# Nanobody design review: a C_GCAxxG_C_C family protein from Planctomycetota

The target is a C_GCAxxG_C_C family protein from Planctomycetota, and the binder is a nanobody; residues are numbered sequentially along each chain.

Target sequence: MKSKEAVSYYRGKENFNCAQAILKAYQEDFNITDQQILEYKKFGGGKAEGGVCGALFAAKKLIHNEDISNHVEQHFSKAAGAITCREVLSLKQLSCHKCVENIAESLDEYLKGKK

Starting nanobody: QVQLQESGGGLVQAGGSLTLSCAVSGLTFSTYHMGWFRQAPGKEREFVAAISSGLGNTYYTDSVKGRFTISRDNAKNTVFLQMNSLKPEDTAVYYCAAVRNVIRLRYLEEEDADYWGQGTQVTVSS

The predicted pose of the binder on its target:
Amino acid sequence: MKSKEAVSYYRGKENFNCAQAILKAYQEDFNITDQQILEYKKFGGGKAEGGVCGALFAAKKLIHNEDISNHVEQHFSKAAGAITCREVLSLKQLSCHKCVENIAESLDEYLKGKK
Amino acid sequence: QVQLQESGGGLVQAGGSLTLSCAVSGLTFSTYHMGWFRQAPGKEREFVAAISSGLGNTYYTDSVKGRFTISRDNAKNTVFLQMNSLKPEDTAVYYCAAVRNVIRLRYLEEEDADYWGQGTQVTVSS
Repeated sequence: MKSKEAVSYYRGKENFNCAQAILKAYQEDFNITDQQILEYKKFGGGKAEGGVCGALFAAKKLIHNEDISNHVEQHFSKAAGAITCREVLSLKQLSCHKCVENIAESLDEYLKGKK
Repeated sequence: QVQLQESGGGLVQAGGSLTLSCAVSGLTFSTYHMGWFRQAPGKEREFVAAISSGLGNTYYTDSVKGRFTISRDNAKNTVFLQMNSLKPEDTAVYYCAAVRNVIRLRYLEEEDADYWGQGTQVTVSS
């Protein structure tokens, strides 16, 4: 359910980028402040460290376990073909909306505590 | 050598405030979640507050919500606990803890901590 919510925030009424959309959708789950969401505007469009996709970048900041964080990255990379915005857009294996959806589904799984 | 050193404890009247600090050395501070626990006389050590390494999101036990604020300064390798509206029930030894990996940070147990400070006494008089 939150995966559809995250996608709706991406370029929705508040014009959130991929990272902000993830933070907004999971705001209550991780006790995220409105200030923190605002601060992530600067990470859109491949501006995050290493050019990493904004949705993936946000998820890695939220996940408290390094092994799970790496697994989410690998899962994203398998679906998108890469982890940077530039490469993902070039390969066109996932649209930006689908990148947000992919990451949000991984976060839903993380929060449910499923195997 | 990893060292966690708490400071800022002391005696304060009910309704007062204290700021605890925990200076951390010997680890890559920015990659550790940080937490505060406390132990009142005759009781088990209990979770008080936590702050994540990534986004810096914070979690609190119910009895301190709205009164205590955890924060961190990665440039100074220091975690803080601002304690306001102190009550006699807050009297305890407060321990700083460093946590590398948990599944989720909402609630910490003693066994989650990789490193502990020696503690600082907070005494709240009525």

Every structure, contact and outcome described here is computed by a model, plausible but untested at the bench.

## CDR3 and the target's E66

The first design carries one substitution, R100K. In the starting nanobody, R100 sits in CDR3 and forms a salt bridge with E66, an acidic residue on a target helix. Lysine is also positively charged, but its side chain ends in a simple amine.

Predicted binding is improved, and K100 is carried forward in the new incumbent. The salt bridge with E66 is kept. Elsewhere, the binder's L55 now touches the target's K61 and L62 but no longer Q36, and N101 touches N65. The retained charge explains why the change is tolerated; the contacts don't clearly explain why it is better.

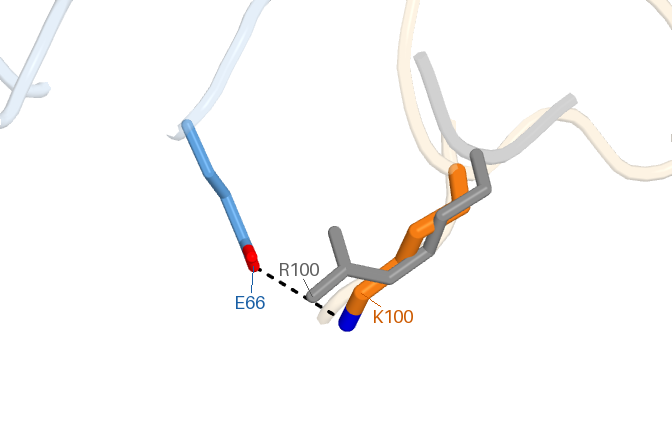
Close-up of R100K with the target's E66; the old side chain is gray, the new one orange and the target blue. These views use one predicted model apiece and draw its polar contacts as dashes; only those that persist from model to model count as bonds in the text.

## CDR3 and CDR2 around the target's H64

The next design tests L105H. In the incumbent, L105 of CDR3 rests its side chain against the target's H64, and its backbone hydrogen-bonds to the same residue. Histidine is more polar and carries a ring.

The design is far inferior by the score, so the incumbent stays. The model gives no reliable placement for H105, so no new contacts can be read. A likely reason is the loss of leucine's greasy surface against H64.

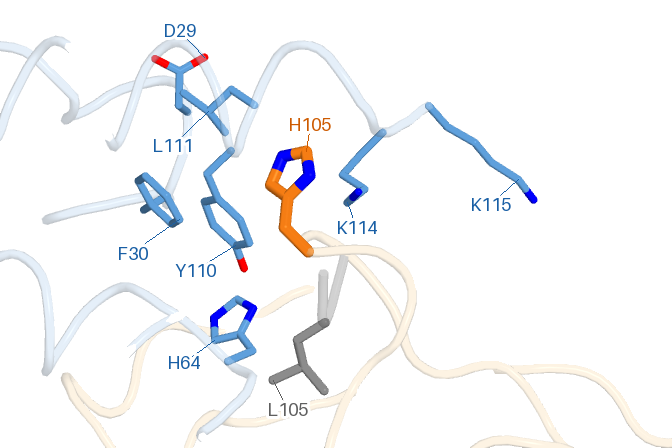
Close-up of L105H, laid onto the earlier design's pose, with the target's D29, F30, H64, Y110, L111, K114 and K115.

L105I + E109R changes the same leucine together with E109, a CDR3 acid that makes only slight contact with the target's K115. Isoleucine stays hydrophobic but branches closer to the backbone; arginine reverses the charge at 109.

This is a much poorer predicted binder, and the incumbent is kept. I105 still touches H64 but loses the backbone hydrogen bond, while R109 finds no lasting partner. Contacts from Y59 to H64, R104 to Y110 and Y107 to K114 also disappear, although N57 gains a side-chain hydrogen bond to N31's backbone. Placing positive charge near K115 is probably unhelpful, but the two substitutions can't be separated.

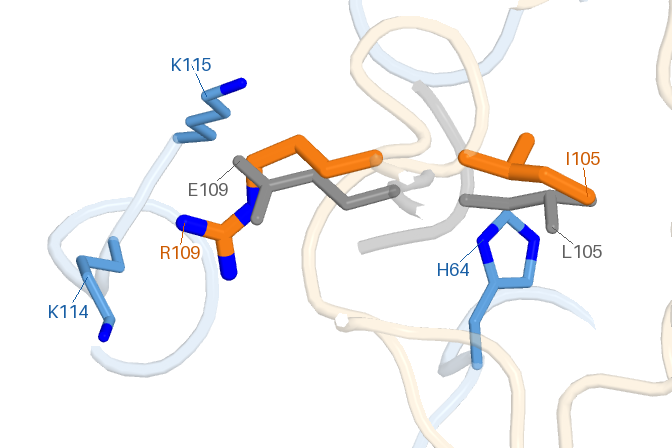
Close-up of L105I + E109R with the target's H64, K114 and K115.

N57L + L105I pairs the isoleucine with a change in CDR2. The side chain of N57 hydrogen-bonds to the backbone of the target's F30; leucine can't do that, but offers more hydrophobic surface.

Predicted binding is greatly reduced, and neither substitution is retained. L57 does reach F30 and I32, and I105 keeps both of its predecessor's contacts with H64. Yet L55 loses I32, T58 loses its backbone hydrogen bond to N31, and Y59 loses H64. Leucine's bulk may be disturbing its CDR2 neighbours, though the pairing leaves this open.

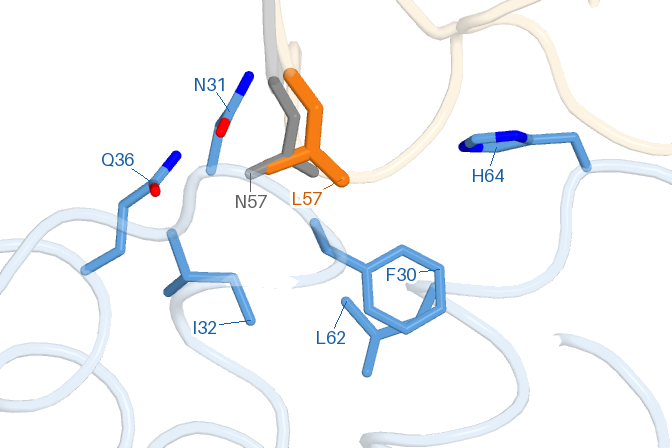
Close-up of N57L with the target's F30, N31, I32, Q36, L62 and H64.

S30D + S52L + E109R spreads three substitutions over the three loops. S30 in CDR1 has no lasting target contact, S52 in CDR2 only brushes H64, and E109 has its slight contact with K115.

By the score the design is far inferior, and the incumbent stands. L52 now lies against H64, but Y59 no longer does. D30 and R109 make no lasting contacts. In CDR3, V102 touches H64, and the backbones of V102 and I103 both hydrogen-bond to K114, while I103 gives up its backbone bond to Y110 and its side-chain contact with K114. One possibility is that L52 competes with Y59 for H64; the individual effects remain unresolved.

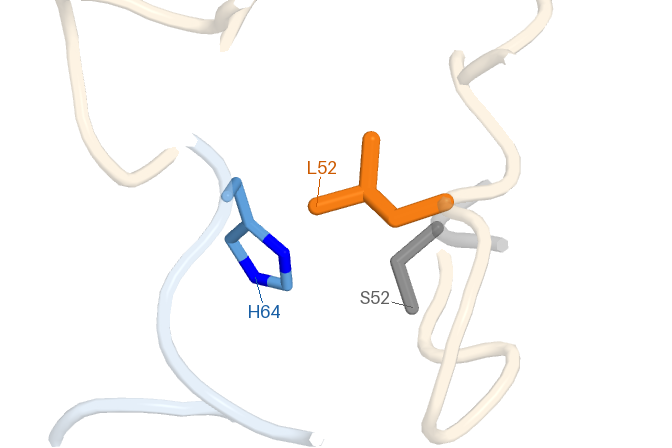
Close-up of S52L with the target's H64.

S52L + L105I then combines two changes near H64. S52 contributes little there in the incumbent, whereas L105 supplies both side-chain contact and a backbone hydrogen bond.

The pair is a much poorer predicted binder and is dropped. Neither new side chain is placed reliably, so the model offers no contact-level explanation. Added hydrophobic surface at 52 evidently doesn't rescue this combination, but which substitution does more harm is unknown.

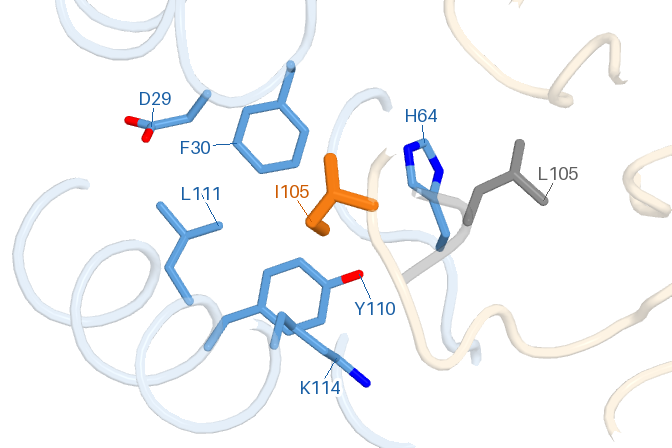
Close-up of L105I with the target's D29, F30, H64, Y110, L111 and K114.

## CDR3 and the target's C-terminal end

I103P + Y107R moves to the stretch of CDR3 facing the end of the target chain. I103 touches K114 and makes a backbone hydrogen bond to Y110; Y107 lies over K114 and K115.

Predicted binding falls sharply, leaving the incumbent unchanged. P103 preserves the bond to Y110 but not the contact with K114. R107 touches K115 and hydrogen-bonds to it through its backbone, but also loses K114. Contacts from L55 to I32 and from R104 to Y110 vanish too. Arginine beside two lysines likely brings charge repulsion, although the proline may share responsibility.

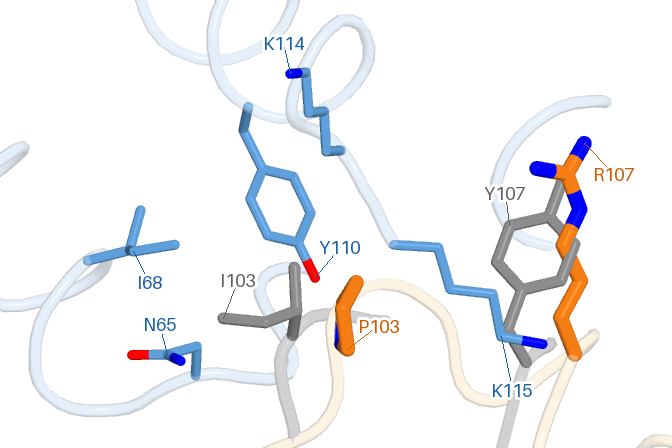
Close-up of I103P + Y107R with the target's N65, I68, Y110, K114 and K115.

## CDR2 against the target's helices and F30

G54I is a single substitution in CDR2. G54 has no side chain and makes only slight contact with the target's K61; isoleucine adds a bulky, branched group.

The outcome is far worse than the incumbent, which therefore remains. No dependable position is predicted for I54. Crowding close to K61 is a reasonable inference, since the glycine leaves space that isoleucine would fill.

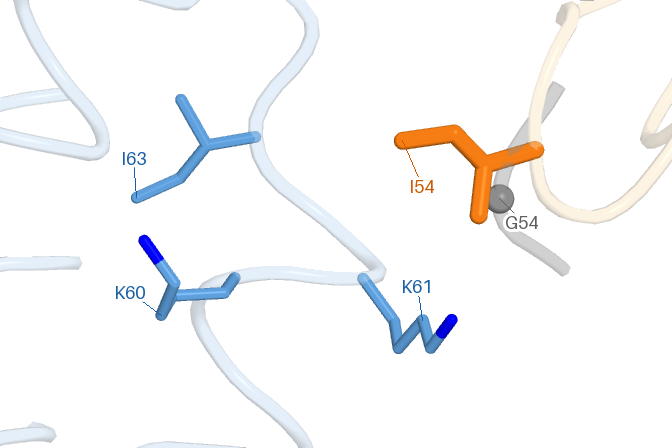
Close-up of G54I with the target's K60, K61 and I63.

N57L + R104Y + L105I spans CDR2 and CDR3. N57 holds F30's backbone through its side chain, R104 lies against Y110 and L111, and L105 engages H64. Tyrosine at 104 exchanges a charge for an aromatic ring.

This design is a far poorer predicted binder, and the incumbent continues. None of the three new side chains has a trustworthy placement. N57L + L105I has already fared badly without R104Y, so this result says little about tyrosine at 104.

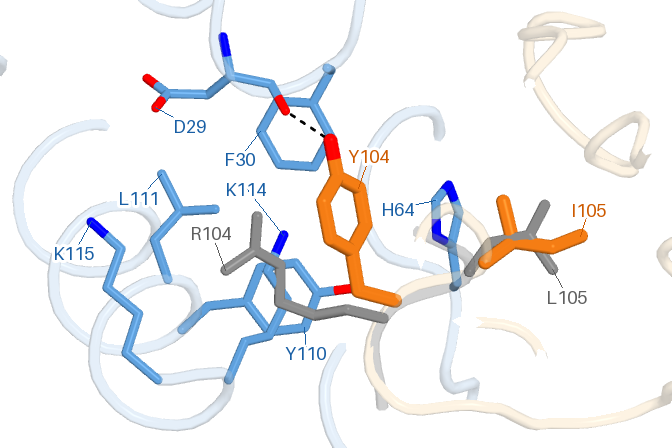
Close-up of R104Y + L105I with the target's D29, F30, H64, Y110, L111, K114 and K115.

Y59Q + Y107K replaces two tyrosines. In CDR2, Y59 lies against F30 and H64 and hydrogen-bonds through its side chain to F30's backbone. In CDR3, Y107 covers K114 and K115.

Predicted binding is much reduced, and both tyrosines stay. Q59 keeps only a glancing contact with N31, while K107 touches K115 alone. There are gains: N57 bonds to N31's backbone, V102's backbone bonds to Y110, and I103 touches Y110. Against them, R104 loses Y110 and L105 loses its backbone bond to H64. Losing the aromatic ring at 59 is a plausible cause, but the charge added at 107 could also contribute.

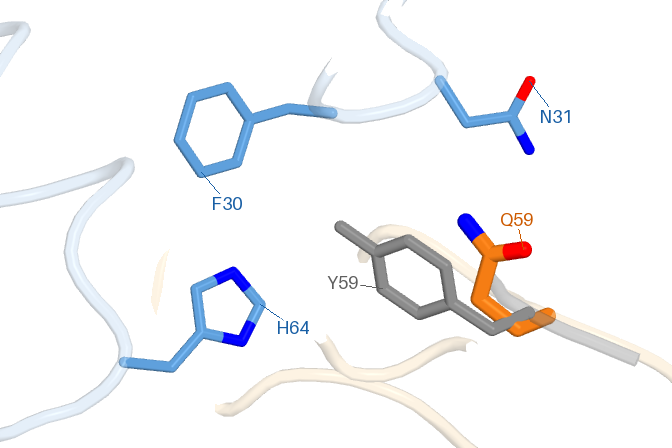
Close-up of Y59Q with the target's F30, N31 and H64.

Y59T changes Y59 by itself. The tyrosine has the same contacts with F30 and H64 as before; threonine keeps a hydroxyl but is much smaller and has no ring.

Alone, this substitution is far inferior by the score, and the incumbent holds. T59 has no lasting target contact, and R104 loses Y110 while Y107 loses K114. The likely reason is that threonine can't replace the tyrosine's broad aromatic surface.

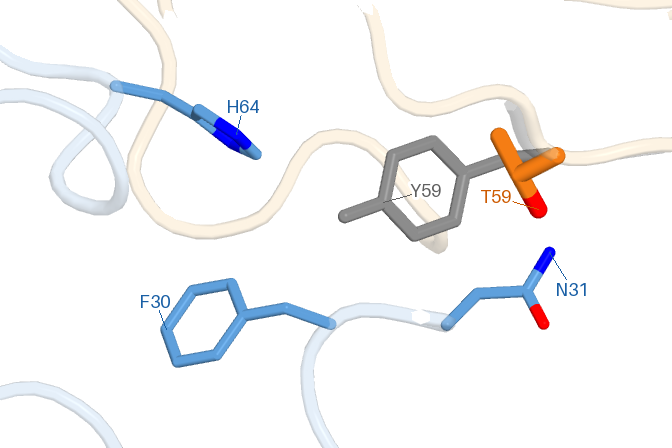
Close-up of Y59T with the target's F30, N31 and H64.

## CDR3 from H64 to E66

L105S returns to the leucine against H64, now as a single change. Serine is small and polar, so it offers little of the hydrophobic surface that L105 provides.

Predicted binding drops by a large margin, and L105 is retained. The model can't place S105 dependably. As with L105H, losing the hydrophobic side chain is the simplest inference.

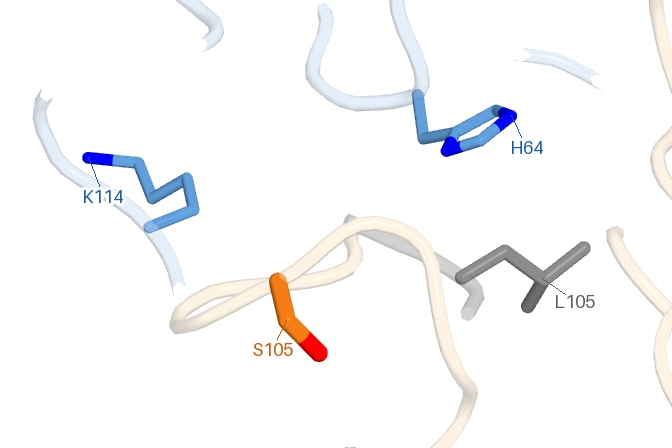
Close-up of L105S, laid onto the earlier design's pose, with the target's H64 and K114.

N101L + R104E alters two CDR3 residues. N101 touches N65 and hydrogen-bonds through its side chain to E66's backbone; R104 lies against Y110 and L111. Leucine removes a polar group, and glutamate reverses a charge.

The design is a much poorer predicted binder, so neither change enters the incumbent. Both new side chains lack a reliable placement. Leucine can't replace the asparagine's side-chain hydrogen bond, which may matter here, but the effect of R104E can't be separated.

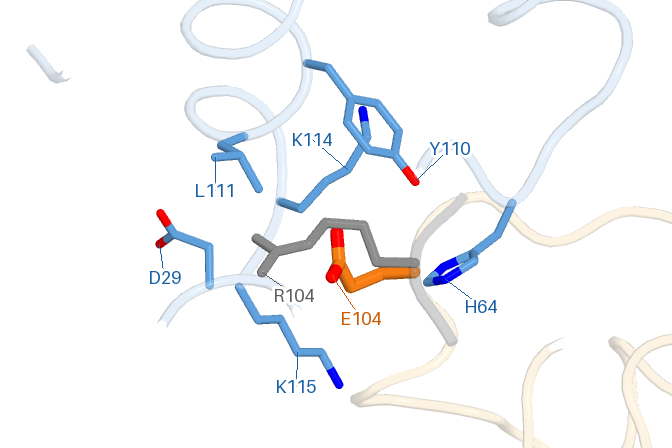
Close-up of R104E, laid onto the earlier design's pose, with the target's D29, H64, Y110, L111, K114 and K115.

V102H isolates the neighbouring position. V102 joins the target through a hydrogen bond between its backbone and that of H64. Histidine could in principle form the same bond, but its side chain is larger and more polar.

The result is far inferior, and V102 remains. H102 isn't placed with confidence. Its size or polarity may be poorly suited to a position where the two backbones meet closely.

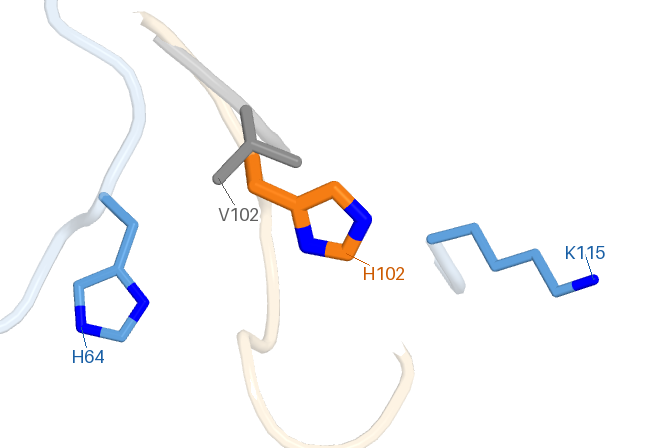
Close-up of V102H with the target's H64 and K115.

## CDR3 between F30 and the C-terminal lysines

T31R + V102A + R104Y combines a CDR1 change with two in CDR3. T31 has no lasting target contact, V102 has its backbone bond to H64, and R104 touches Y110 and L111.

This design is superior by the score and becomes the incumbent, carrying all three substitutions. A102 keeps the backbone bond, and R31 still has no lasting partner. Y104 hydrogen-bonds through its side chain to D29's backbone and lies against F30, H64, L111 and K114, while Y107 loses K114. The aromatic ring's wider contact is a likely contributor, but no single substitution can claim the gain.

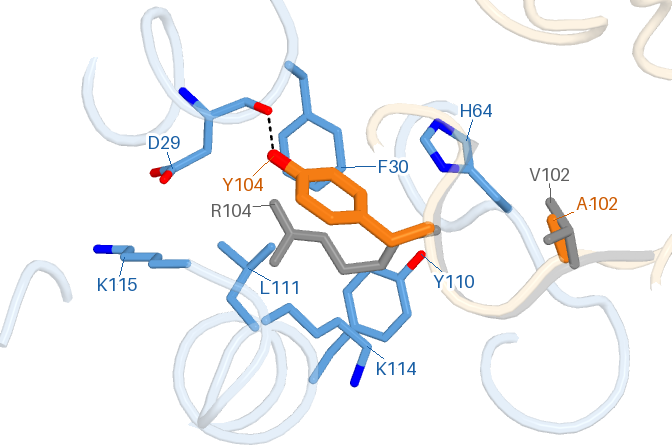
Close-up of R104Y + V102A with the target's D29, F30, H64, Y110, L111, K114 and K115.

N57T + I103Q builds on that design. N57 now touches F30, and its side chain hydrogen-bonds to Q36 and to N31's backbone. I103 touches K114 and bonds to Y110 through its backbone. Threonine is smaller than asparagine; glutamine gives 103 a polar side chain.

Predicted binding is improved again, and both substitutions are carried forward. T57 keeps only the contact with F30. Q103 retains the backbone bond and K114, touches G113, and adds a side-chain hydrogen bond to G113's backbone. R31 gains a salt bridge with E66, while Y104 loses L111 and R106 loses side-chain bonds to the backbones of E28 and D29. Glutamine's new hydrogen bond is a plausible benefit, though N57T isn't tested separately.

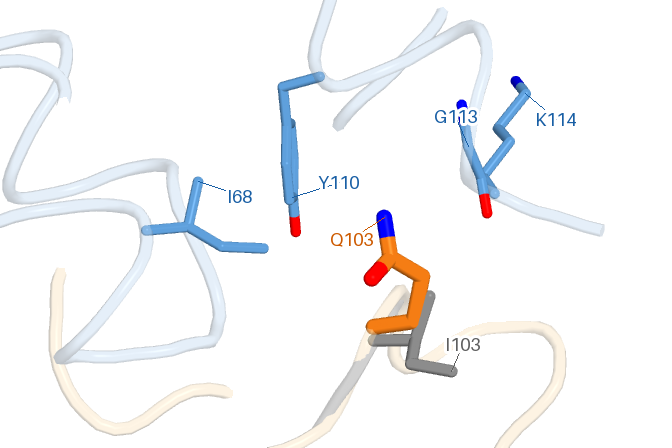
Close-up of I103Q with the target's I68, Y110, G113 and K114.

Y104F removes one hydroxyl from the incumbent. Y104 uses its side chain to bond to D29's backbone and lies against F30, H64 and K114. Phenylalanine keeps the ring but can't make that hydrogen bond.

It is a better predicted binder, and F104 replaces Y104 in the incumbent. The contacts with F30, H64 and K114 persist, Y110 is added, and Y107 touches K114 again. The ring's hydrophobic contact appears to matter more here than the lost hydrogen bond.

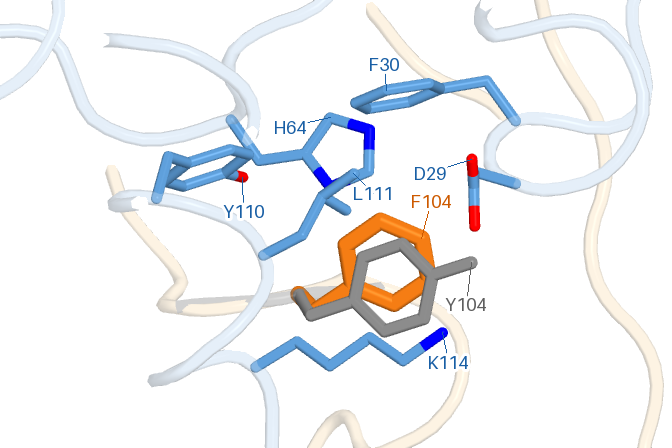
Close-up of Y104F with the target's D29, F30, H64, Y110, L111 and K114.

## The best design

The best design overall is this last one, carrying T31R, N57T, R100K, V102A, I103Q and R104F relative to the start. It is predicted to be a far better binder than the starting nanobody.

Best nanobody: QVQLQESGGGLVQAGGSLTLSCAVSGLTFSRYHMGWFRQAPGKEREFVAAISSGLGTTYYTDSVKGRFTISRDNAKNTVFLQMNSLKPEDTAVYYCAAVKNAQFLRYLEEEDADYWGQGTQVTVSS

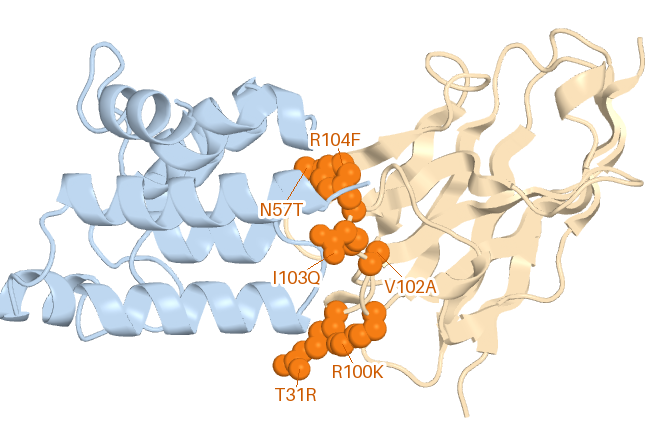
The whole final complex, with the target pale blue, the binder pale orange and the side chains that differ from the start as orange spheres.

## What this target wants from a binder

The predictions favor a CDR3 that follows the target from E66 and H64 to its C-terminal end, supported by CDR2 across F30 and the neighbouring helix. Position 105 is best left as leucine: polar replacements fail alone, and isoleucine appears only in losing combinations, so its own effect is uncertain. Position 59 calls for tyrosine, whose ring and side-chain hydrogen bond serve F30 and H64; neither threonine nor glutamine reproduces those contacts.

At 104, an aromatic side chain suits the surface formed by F30, H64, Y110 and K114, and phenylalanine is favored over tyrosine. At 103, glutamine can reach G113's backbone, though its benefit is seen only alongside N57T. Small residues are accepted at 102, where the backbone meets H64, while histidine is strongly disfavored. Tyrosine at 107 is a sensible choice over K114 and K115, with added positive charge there best avoided, although both such trials include another change.

In CDR2, L55 reaches I32, Q36 and Y40 and is worth keeping, though it is never substituted. G54 should stay small, and 57 seems to accept threonine better than leucine, with the caveat that both are tested only in combinations. N101 is worth preserving for its contacts with N65 and E66. Lysine is favored over arginine at 100, but neither its salt bridge nor R31's is among the final design's confident contacts, so E66 is a less certain anchor for charge than the early models suggest.